Interviewer: The target is a phage protein, or possibly one domain of it: MKRNRLSEVEKAVLATLKKGCANATTGGEIATITGYAPRLISSAISNLVIRHGVPIIGARVGIRNGYYIAETREELLEGLVSLKNQVKNEQKRLDVLMSIEDVTAYEKTLERG

The starting antibody Fv, numbered sequentially along each chain, is: VH: QVQLQQSDAELVKPGASVKISCKASGYDLTDFFEHWAKQKPEQGLEWIGYIDPDEGTSKYNEKFKGKATLTADKSSSTAYMQLNSLTSEDSAVYFCKRLFPAHWGQGTTLTVSS VL: DIQMTQSPASLSVSVGETVTITCRASENKLNLLAWYQQKQGKSPQLLVYAPSFLYDGVPSRFSGSGSGTQYSLKINSLQSEDFGSYYCQHFSSDHNTFGGGTRLEIK

Predicted structure:
């Protein structure tokens, strides 16, 4: 059965991931298990999601610090709430930075204190 | 053509130290952790530890803490293992390896003889 | 640490027979597992990694399977060049462990 065009690092990373948020595997654990440099792990996870559609969720706060594979669409959407908020906040931060015309203007405001 | 070329066999006296080299070619040393294993005659394999050649950090099997020291030189694409305070129990073949896909060095035979 | 029990420790079989070698983990925490073949006086060579990926250039008569705590290497239609020692290795975030090995001898 030939179903994918995964790179060797993507195969190794995918094999370390488990289903369900209780079974999250950290980036550091993945690097130790597979023997790939941590930066290659991050790239592989991104490619597994973006290019291959693997439903990998990053668990950050309050549950597990790591990655897991969602088992249902409900689990996937629930796991995406934090990511959606991060994207929204980063977009707002980008919008502010893009609107700056005078990179020194803030100095006048802060110096009035 | 991933290749791991290890240094030649060593014959040493008890109490000495030895440094085994493992030169990587066909890949970027900093993309992988480099692992080491020990094999005594007619016995199985034991994991010694690994080195992250990019950051210089290492992790050891508890059995080998104080015995083995792992280092790497990025500029020469070479990983090293130093073994200290040698005894006859250290006589073995030592391998360096990369995990996935696995590639093994050819092995370095260490003989500790009084 | 996870203990890996590899069996059998040795066996004697004829060319053309089918062989199964097993590794059992003491805990259901295996992340990755690999199978190696080692010829006398040589370094180990990768056969199968993760439970079922066959490494490039390895004959299709070799296959790996398993999950949880039980993993197997199967050799169909054994050839004379297949004798030697076989090892499993498990990889975890804490420790790497080799199985005790299986010496495969041709009868």
């Amino acid at each position: 059965m030939k179903r994918n065009r995964l790179s060797e690092v993507e195969k190794a990373v995918l094999a370390t991931l488990k289903k369900g948020c209780a079974n999250a595997t950290t980036g550091g654990e993945i690097a130790t298990i597979t023997g790939y440099a941590p930066r290659l792990i991050s790239s592989a996870i991104s490619n597994l999601v973006i290019r291959h559609g693997v439903p990998i969720i990053g668990a950050r706060v309050g549950i597990r610090n790591g990655y897991y594979i969602a088992e249902t669409r409900e689990e996937l959407l629930e796991g995406l709430v934090s990511l959606k908020n991060q994207v929204k906040n980063e977009q707002k931060r980008l919008d502010v930075l893009m609107s700056i015309e005078d990179v020194t203007a803030y100095e006048k405001t802060l110096e009035r204190g | 053509q991933v290749q791991l070329q290890q240094s030649d066999a060593e014959l040493v006296k008890p109490g000495a130290s030895v440094k085994i080299s493992c030169k990587a070619s066909g890949y970027d040393l900093t993309d992988f952790f480099e692992h080491w294993a020990k094999q005594k005659p007619e016995q199985g394999l034991e994991w010694i530890g690994y080195i992250d050649p990019d950051e210089g950090t290492s992790k050891y099997n508890e059995k080998f803490k104080g015995k083995a020291t792992l280092t790497a030189d990025k500029s020469s694409s070479t990983a090293y293992m130093q073994l200290n305070s040698l005894t006859s129990e250290d006589s073995a073949v030592y391998f360096c390896k990369r995990l996935f896909p696995a590639h093994w060095g050819q092995g370095t035979t260490l003989t500790v003889s009084s | 640490d996870i203990q890996m029990t590899q069996s059998p420790a040795s066996l004697s079989v004829s060319v053309g027979e089918t062989v199964t070698i097993t590794c059992r983990a003491s805990e259901n925490k295996l992340n990755l597992l690999a199978w190696y073949q080692q010829k006398q006086g040589k370094s180990p060579q990768l056969l199968v990694y993760a439970p079922s990926f066959l490494y490039d250039g390895v004959p299709s008569r070799f296959s790996g399977s398993g999950s949880g705590t039980q993993y197997s290497l199967k050799i169909n239609s054994l050839q004379s060049e297949d004798f030697g020692s076989y090892y499993c290795q498990h990889f975890s975030s804490d420790h790497n462990t080799f199985g005790g090995g299986t010496r495969l001898e041709i009868k």

Designer: Every structure and binding outcome here is a computed prediction, with nothing measured.

Interviewer: What does LC N31S do in CDR-L1?

Designer: It is predicted to strengthen binding and becomes the running best. Asparagine packed on target I33, which serine only grazes. Neighbouring LC L30 now reaches target T16, K18 and T25, while LC L32 loses T16. The smaller residue may let the loop settle differently.

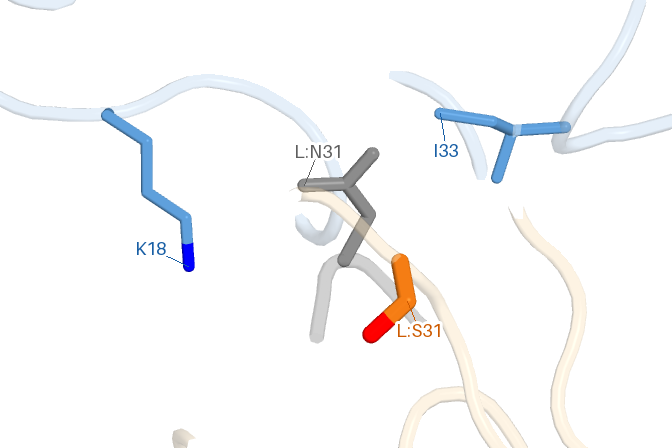
LC N31S near target K18 and I33, with the old side chain gray, the new one orange and target residues blue. In every panel, a dashed line is a polar contact in that particular model; the text follows the consensus of the predictions, so the two can differ.

Interviewer: And HC F32L+L99K with LC Y49N?

Designer: That mutant scores far below the running best. HC F32 in CDR-H1 lay against target Y36, HC L99 in CDR-H3 against T34 and G35, and framework LC Y49 hydrogen-bonded to E8. No reliable pose emerges, so the blame cannot be divided.

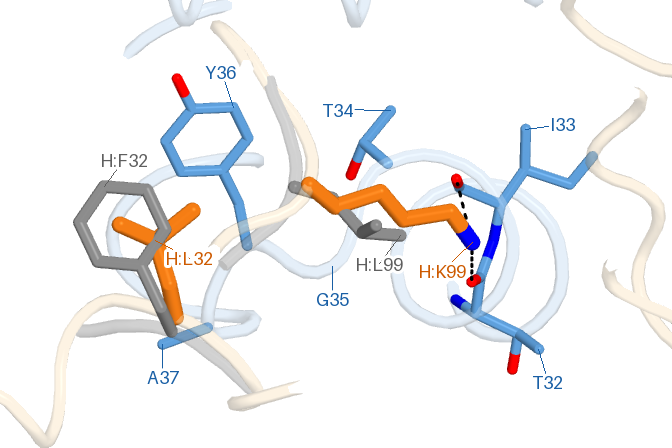
HC L99K+F32L with target T34, G35 and Y36.

Interviewer: How does HC F33N fare alone?

Designer: Predicted affinity falls sharply, and the model cannot place the antibody confidently. This CDR-H1 phenylalanine covered target A31, T32 and G35, with a backbone hydrogen bond to G35. Asparagine could keep that bond in principle, so the missing ring is the likelier cause.

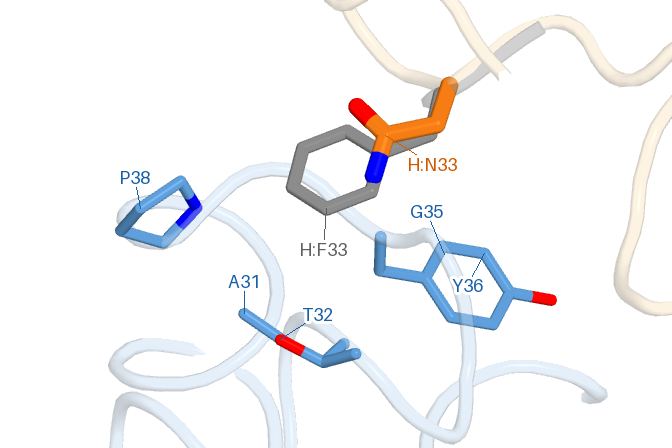
HC F33N with target A31, T32 and G35.

Interviewer: What about HC F100L with LC S31I+L32F?

Designer: It ranks far lower, again without a dependable pose. HC F100 in CDR-H3 touched target A12 and T34 and made a backbone hydrogen bond with Y36. LC S31 grazed I33, and LC L32 rested on A15 and I33. Enlarging adjacent CDR-L1 residues might crowd that helical surface, but no mutation is isolated.

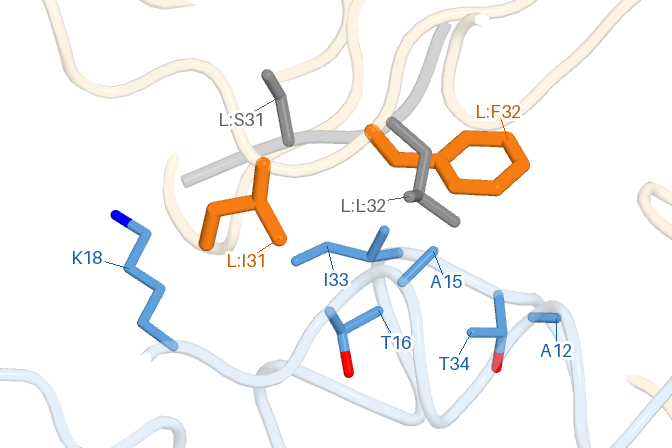
LC L32F+S31I with target A15, T16 and I33.

Interviewer: Suppose LC L32F+Y49I is combined with HC P101S?

Designer: The mutant underperforms badly in silico, and its binding geometry is unresolved. HC P101 in CDR-H3 and LC Y49 both met target E8, so that residue's partners change just as LC 32 grows beside A15 and I33.

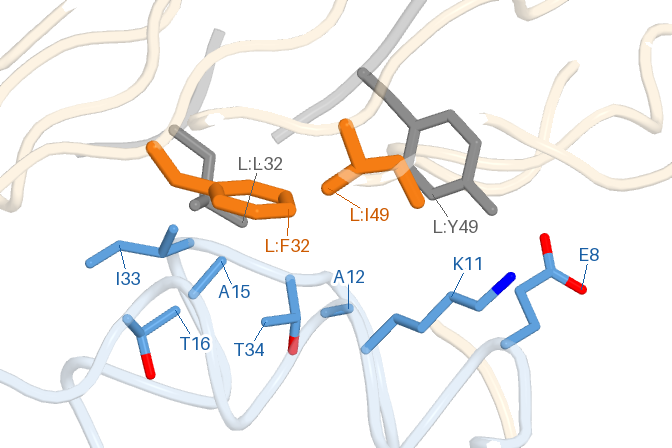
LC L32F+Y49I with target E8, A15 and I33.

Interviewer: What happens with just LC Y49S?

Designer: It is predicted to weaken binding greatly. Tyrosine hydrogen-bonded to target E8, whereas serine makes no lasting target contact. New packing of HC F100 on Y36 and LC L32 on T16 does not compensate. Serine has a hydroxyl too, but apparently lacks the reach.

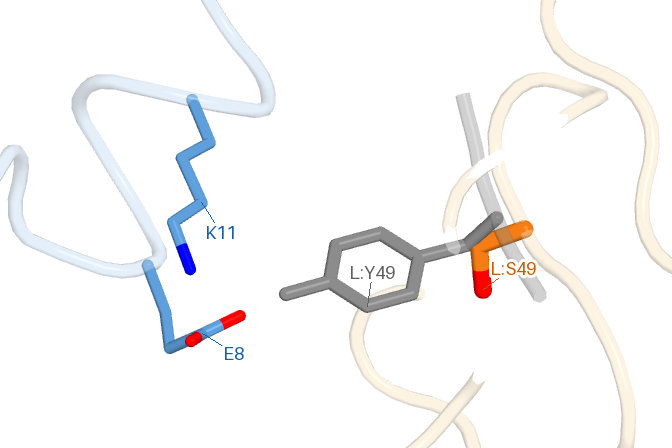
LC Y49S with target E8 and K11.

Interviewer: How about LC F53Y+S92A+S93H?

Designer: This scores far below the running best. LC 53 in CDR-L2 still lies on target K11. In CDR-L3, LC 92 still skims T32 and I33, and histidine 93 keeps E29 while adding T32. Target A12 passes from HC F100 to LC L32. These modest shifts do not explain so large a drop.

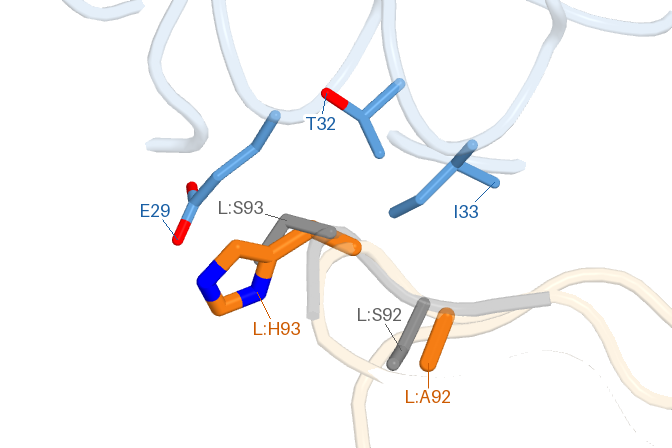
LC S93H+S92A with target E29, T32 and I33.

Interviewer: And HC Y50A with LC L32V+F53L?

Designer: Predicted affinity drops steeply, with no trustworthy pose. HC Y50 in CDR-H2 packed on target T32, LC L32 on A15 and I33, and LC F53 on K11. Every replacement is smaller, so lost packing is a plausible shared cause.

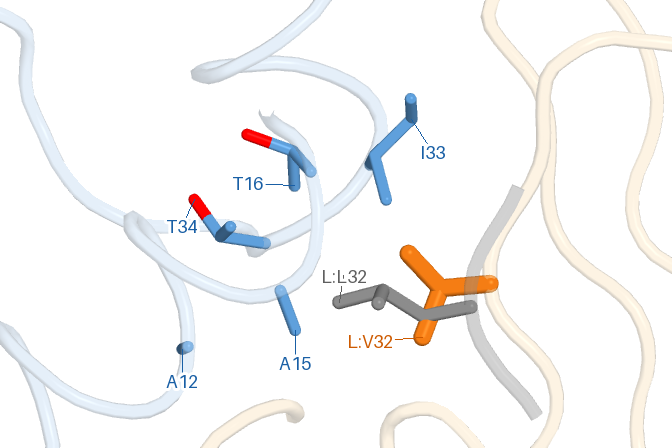
LC L32V with target A15 and I33.

Interviewer: What comes of HC D31F+F100Q with LC L30E?

Designer: It ranks much lower. In CDR-H1, HC 31 keeps its backbone hydrogen bond to target A37 but trades a salt bridge with R39 for packing. HC Q100 retains the Y36 bond and loses A12. LC E30 hydrogen-bonds to T25, but gives up T16 and I33 and sits near the similarly negative E29. Both charge changes look unfavorable, though neither is tested alone.

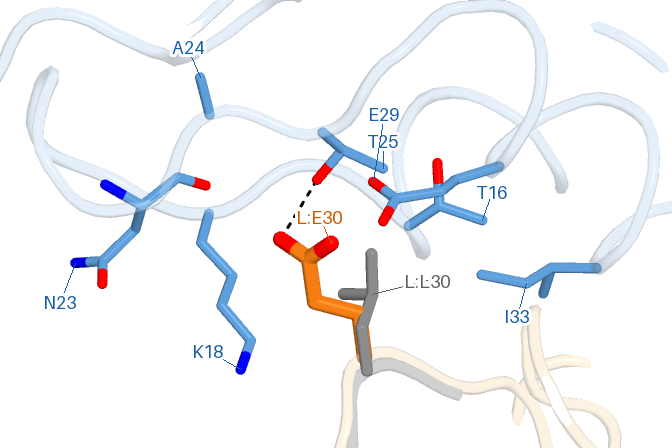
LC L30E with target T16, K18, T25, E29 and I33.

Interviewer: And LC L30E+S93H alongside HC F33W?

Designer: That also underperforms heavily in silico. Tryptophan preserves the contacts of HC F33, and LC H93 adds target I33, but LC E30 holds only K18. HC Y50, L99 and F100 lose T32, G35 and A12 respectively. Glutamate seems a poor substitute for leucine's broad packing, although the bulkier rings may contribute.

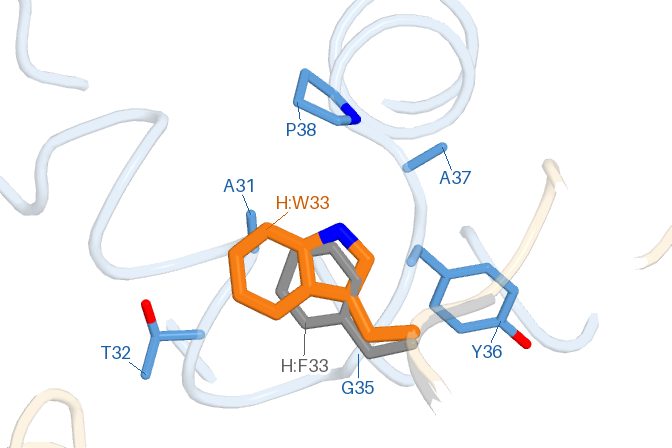
HC F33W with target A31, T32 and G35.

Interviewer: What does HC L29F+L99A+F100L give?

Designer: It outperforms the running best in silico, and all these mutations carry forward. HC 29 in CDR-H1 has no stable target contact before or after. HC A99 keeps target G35 but releases T34, while HC L100 keeps the backbone bond to Y36 and releases A12 and T34. HC F33 and Y50 lose T32, but HC F32 gains V9 and L40, and LC L32 regains T16. A slimmer CDR-H3 may let neighbouring loops seat better. F100L also appeared in a much poorer mutant, so context matters.

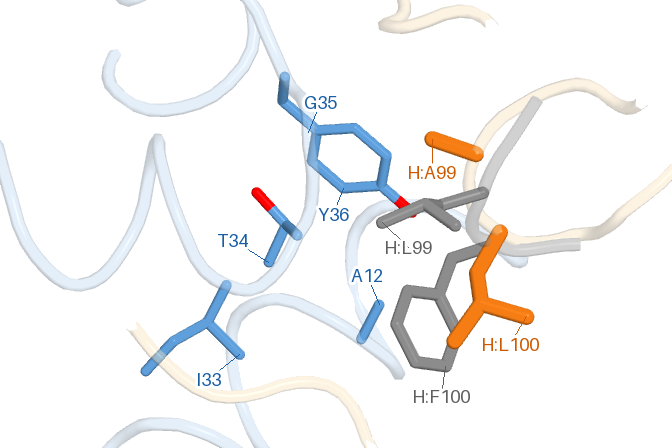
HC F100L+L99A with target A12, T34, G35 and Y36.

Interviewer: On that background, what about LC L32F+Y55R+F91H?

Designer: It scores below the new running best. LC F32 adds target A12, LC R55 in CDR-L2 adds a salt bridge to E8, and LC 91 in CDR-L3 still only brushes I33. However, LC Y49 loses its hydrogen bonding to E8, and LC L30 trades T16 for E29. The new contacts may cost more than they bring.

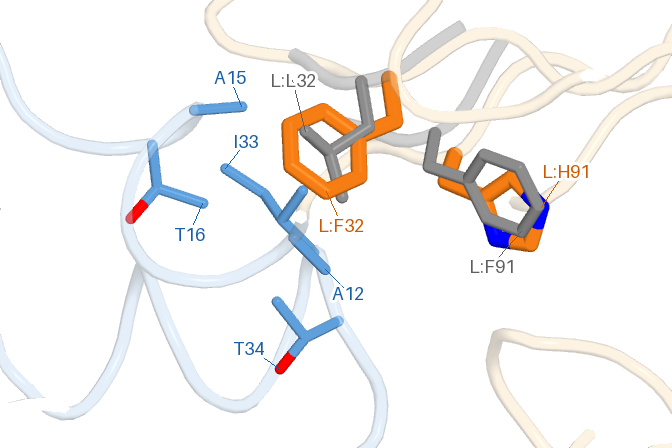
LC L32F+F91H with target A12, A15, T16 and I33.

Interviewer: What is the effect of HC F32D?

Designer: Predicted affinity falls. Phenylalanine spanned target V9, Y36 and L40, while aspartate touches only Y36. HC P101 also leaves E8, and LC Y49 loses its bond to that residue's backbone. A short, charged side chain seems ill-suited to this hydrophobic patch.

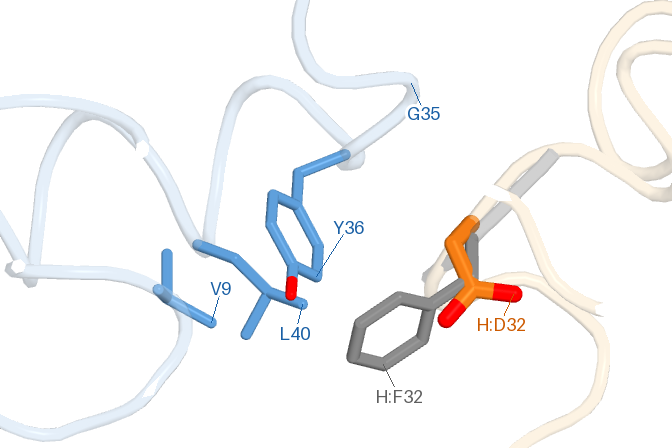
HC F32D with target V9, Y36 and L40.

Interviewer: And LC L54N in CDR-L2?

Designer: It ranks about level and is not kept. Both leucine and asparagine sit at the fringe of target K11, which probably explains the tolerance.

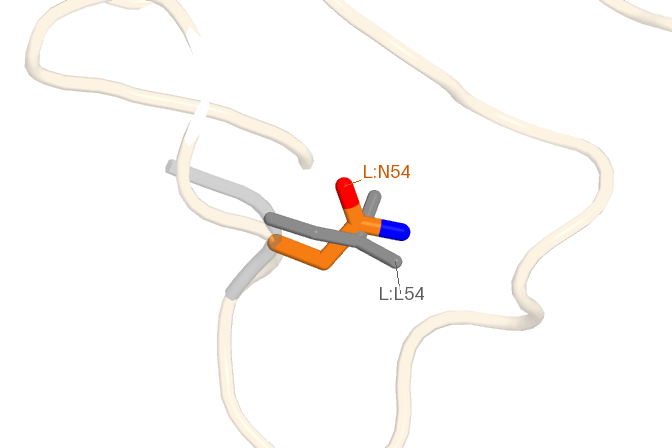
LC L54N, with no target residue close enough to draw.

Interviewer: What about HC F32Y with LC F91H+S93V?

Designer: This is predicted to strengthen binding and becomes the running best. HC Y32 keeps a ring on target Y36 and L40 but loses V9. LC H91 remains marginal to I33. LC S93 only skimmed T32 and I33, whereas valine packs on both and on E29. That fuller packing may help, though it is not isolated. The gain comes despite LC D56 approaching the like-charged E8 and LC Y49 losing its bond to E8's backbone.

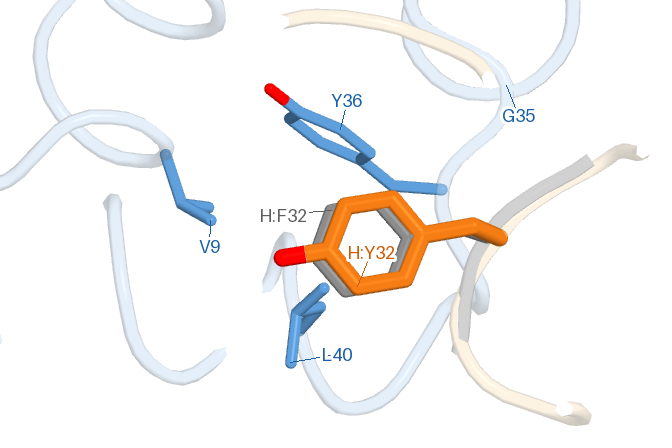
HC F32Y with target V9, Y36 and L40.

Interviewer: Which design is best overall?

Designer: That last mutant, carrying HC L29F+F32Y+L99A+F100L and LC N31S+F91H+S93V. It ranks far above the start, with moderate confidence in its modelled interface.

Its sequence is: VH: QVQLQQSDAELVKPGASVKISCKASGYDFTDYFEHWAKQKPEQGLEWIGYIDPDEGTSKYNEKFKGKATLTADKSSSTAYMQLNSLTSEDSAVYFCKRALPAHWGQGTTLTVSS VL: DIQMTQSPASLSVSVGETVTITCRASENKLSLLAWYQQKQGKSPQLLVYAPSFLYDGVPSRFSGSGSGTQYSLKINSLQSEDFGSYYCQHHSVDHNTFGGGTRLEIK

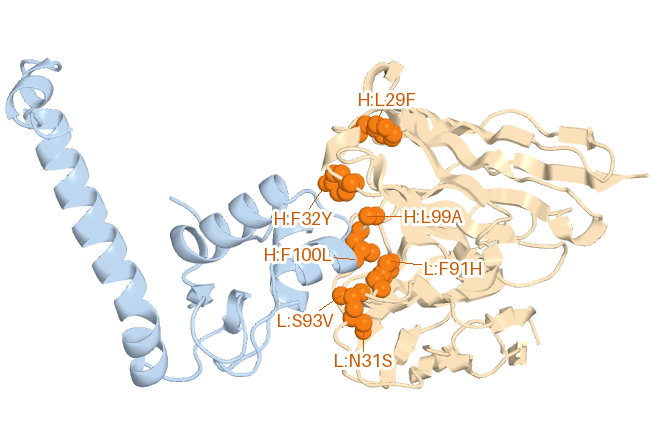
The final complex, with the target pale blue, the binder pale orange and side chains that differ from the start as orange spheres.

Interviewer: So what does this target want from a binder?

Designer: The predictions favor backbone hydrogen bonds from HC 33, 100 and 31 to target G35, Y36 and A37, with aromatic rings at HC 32 and 33. HC D31 and D54 supply negative charge for target R39. Smaller residues at HC 99 and 100 suit the best design, though that gain came with another mutation.

On the light chain, they favor leucines at LC 30 and 32 over target T16 and I33, a small serine at LC 31, and possibly valine at LC 93. LC Y49 reaches target E8 and K11, and LC F53 also covers K11.

The clearest things to avoid are short polar replacements for the rings at HC 32, HC 33 and LC 49. Glutamate at LC 30, phenylalanine at LC 32 and histidine at LC 93 also look unfavorable, but appear only in combinations.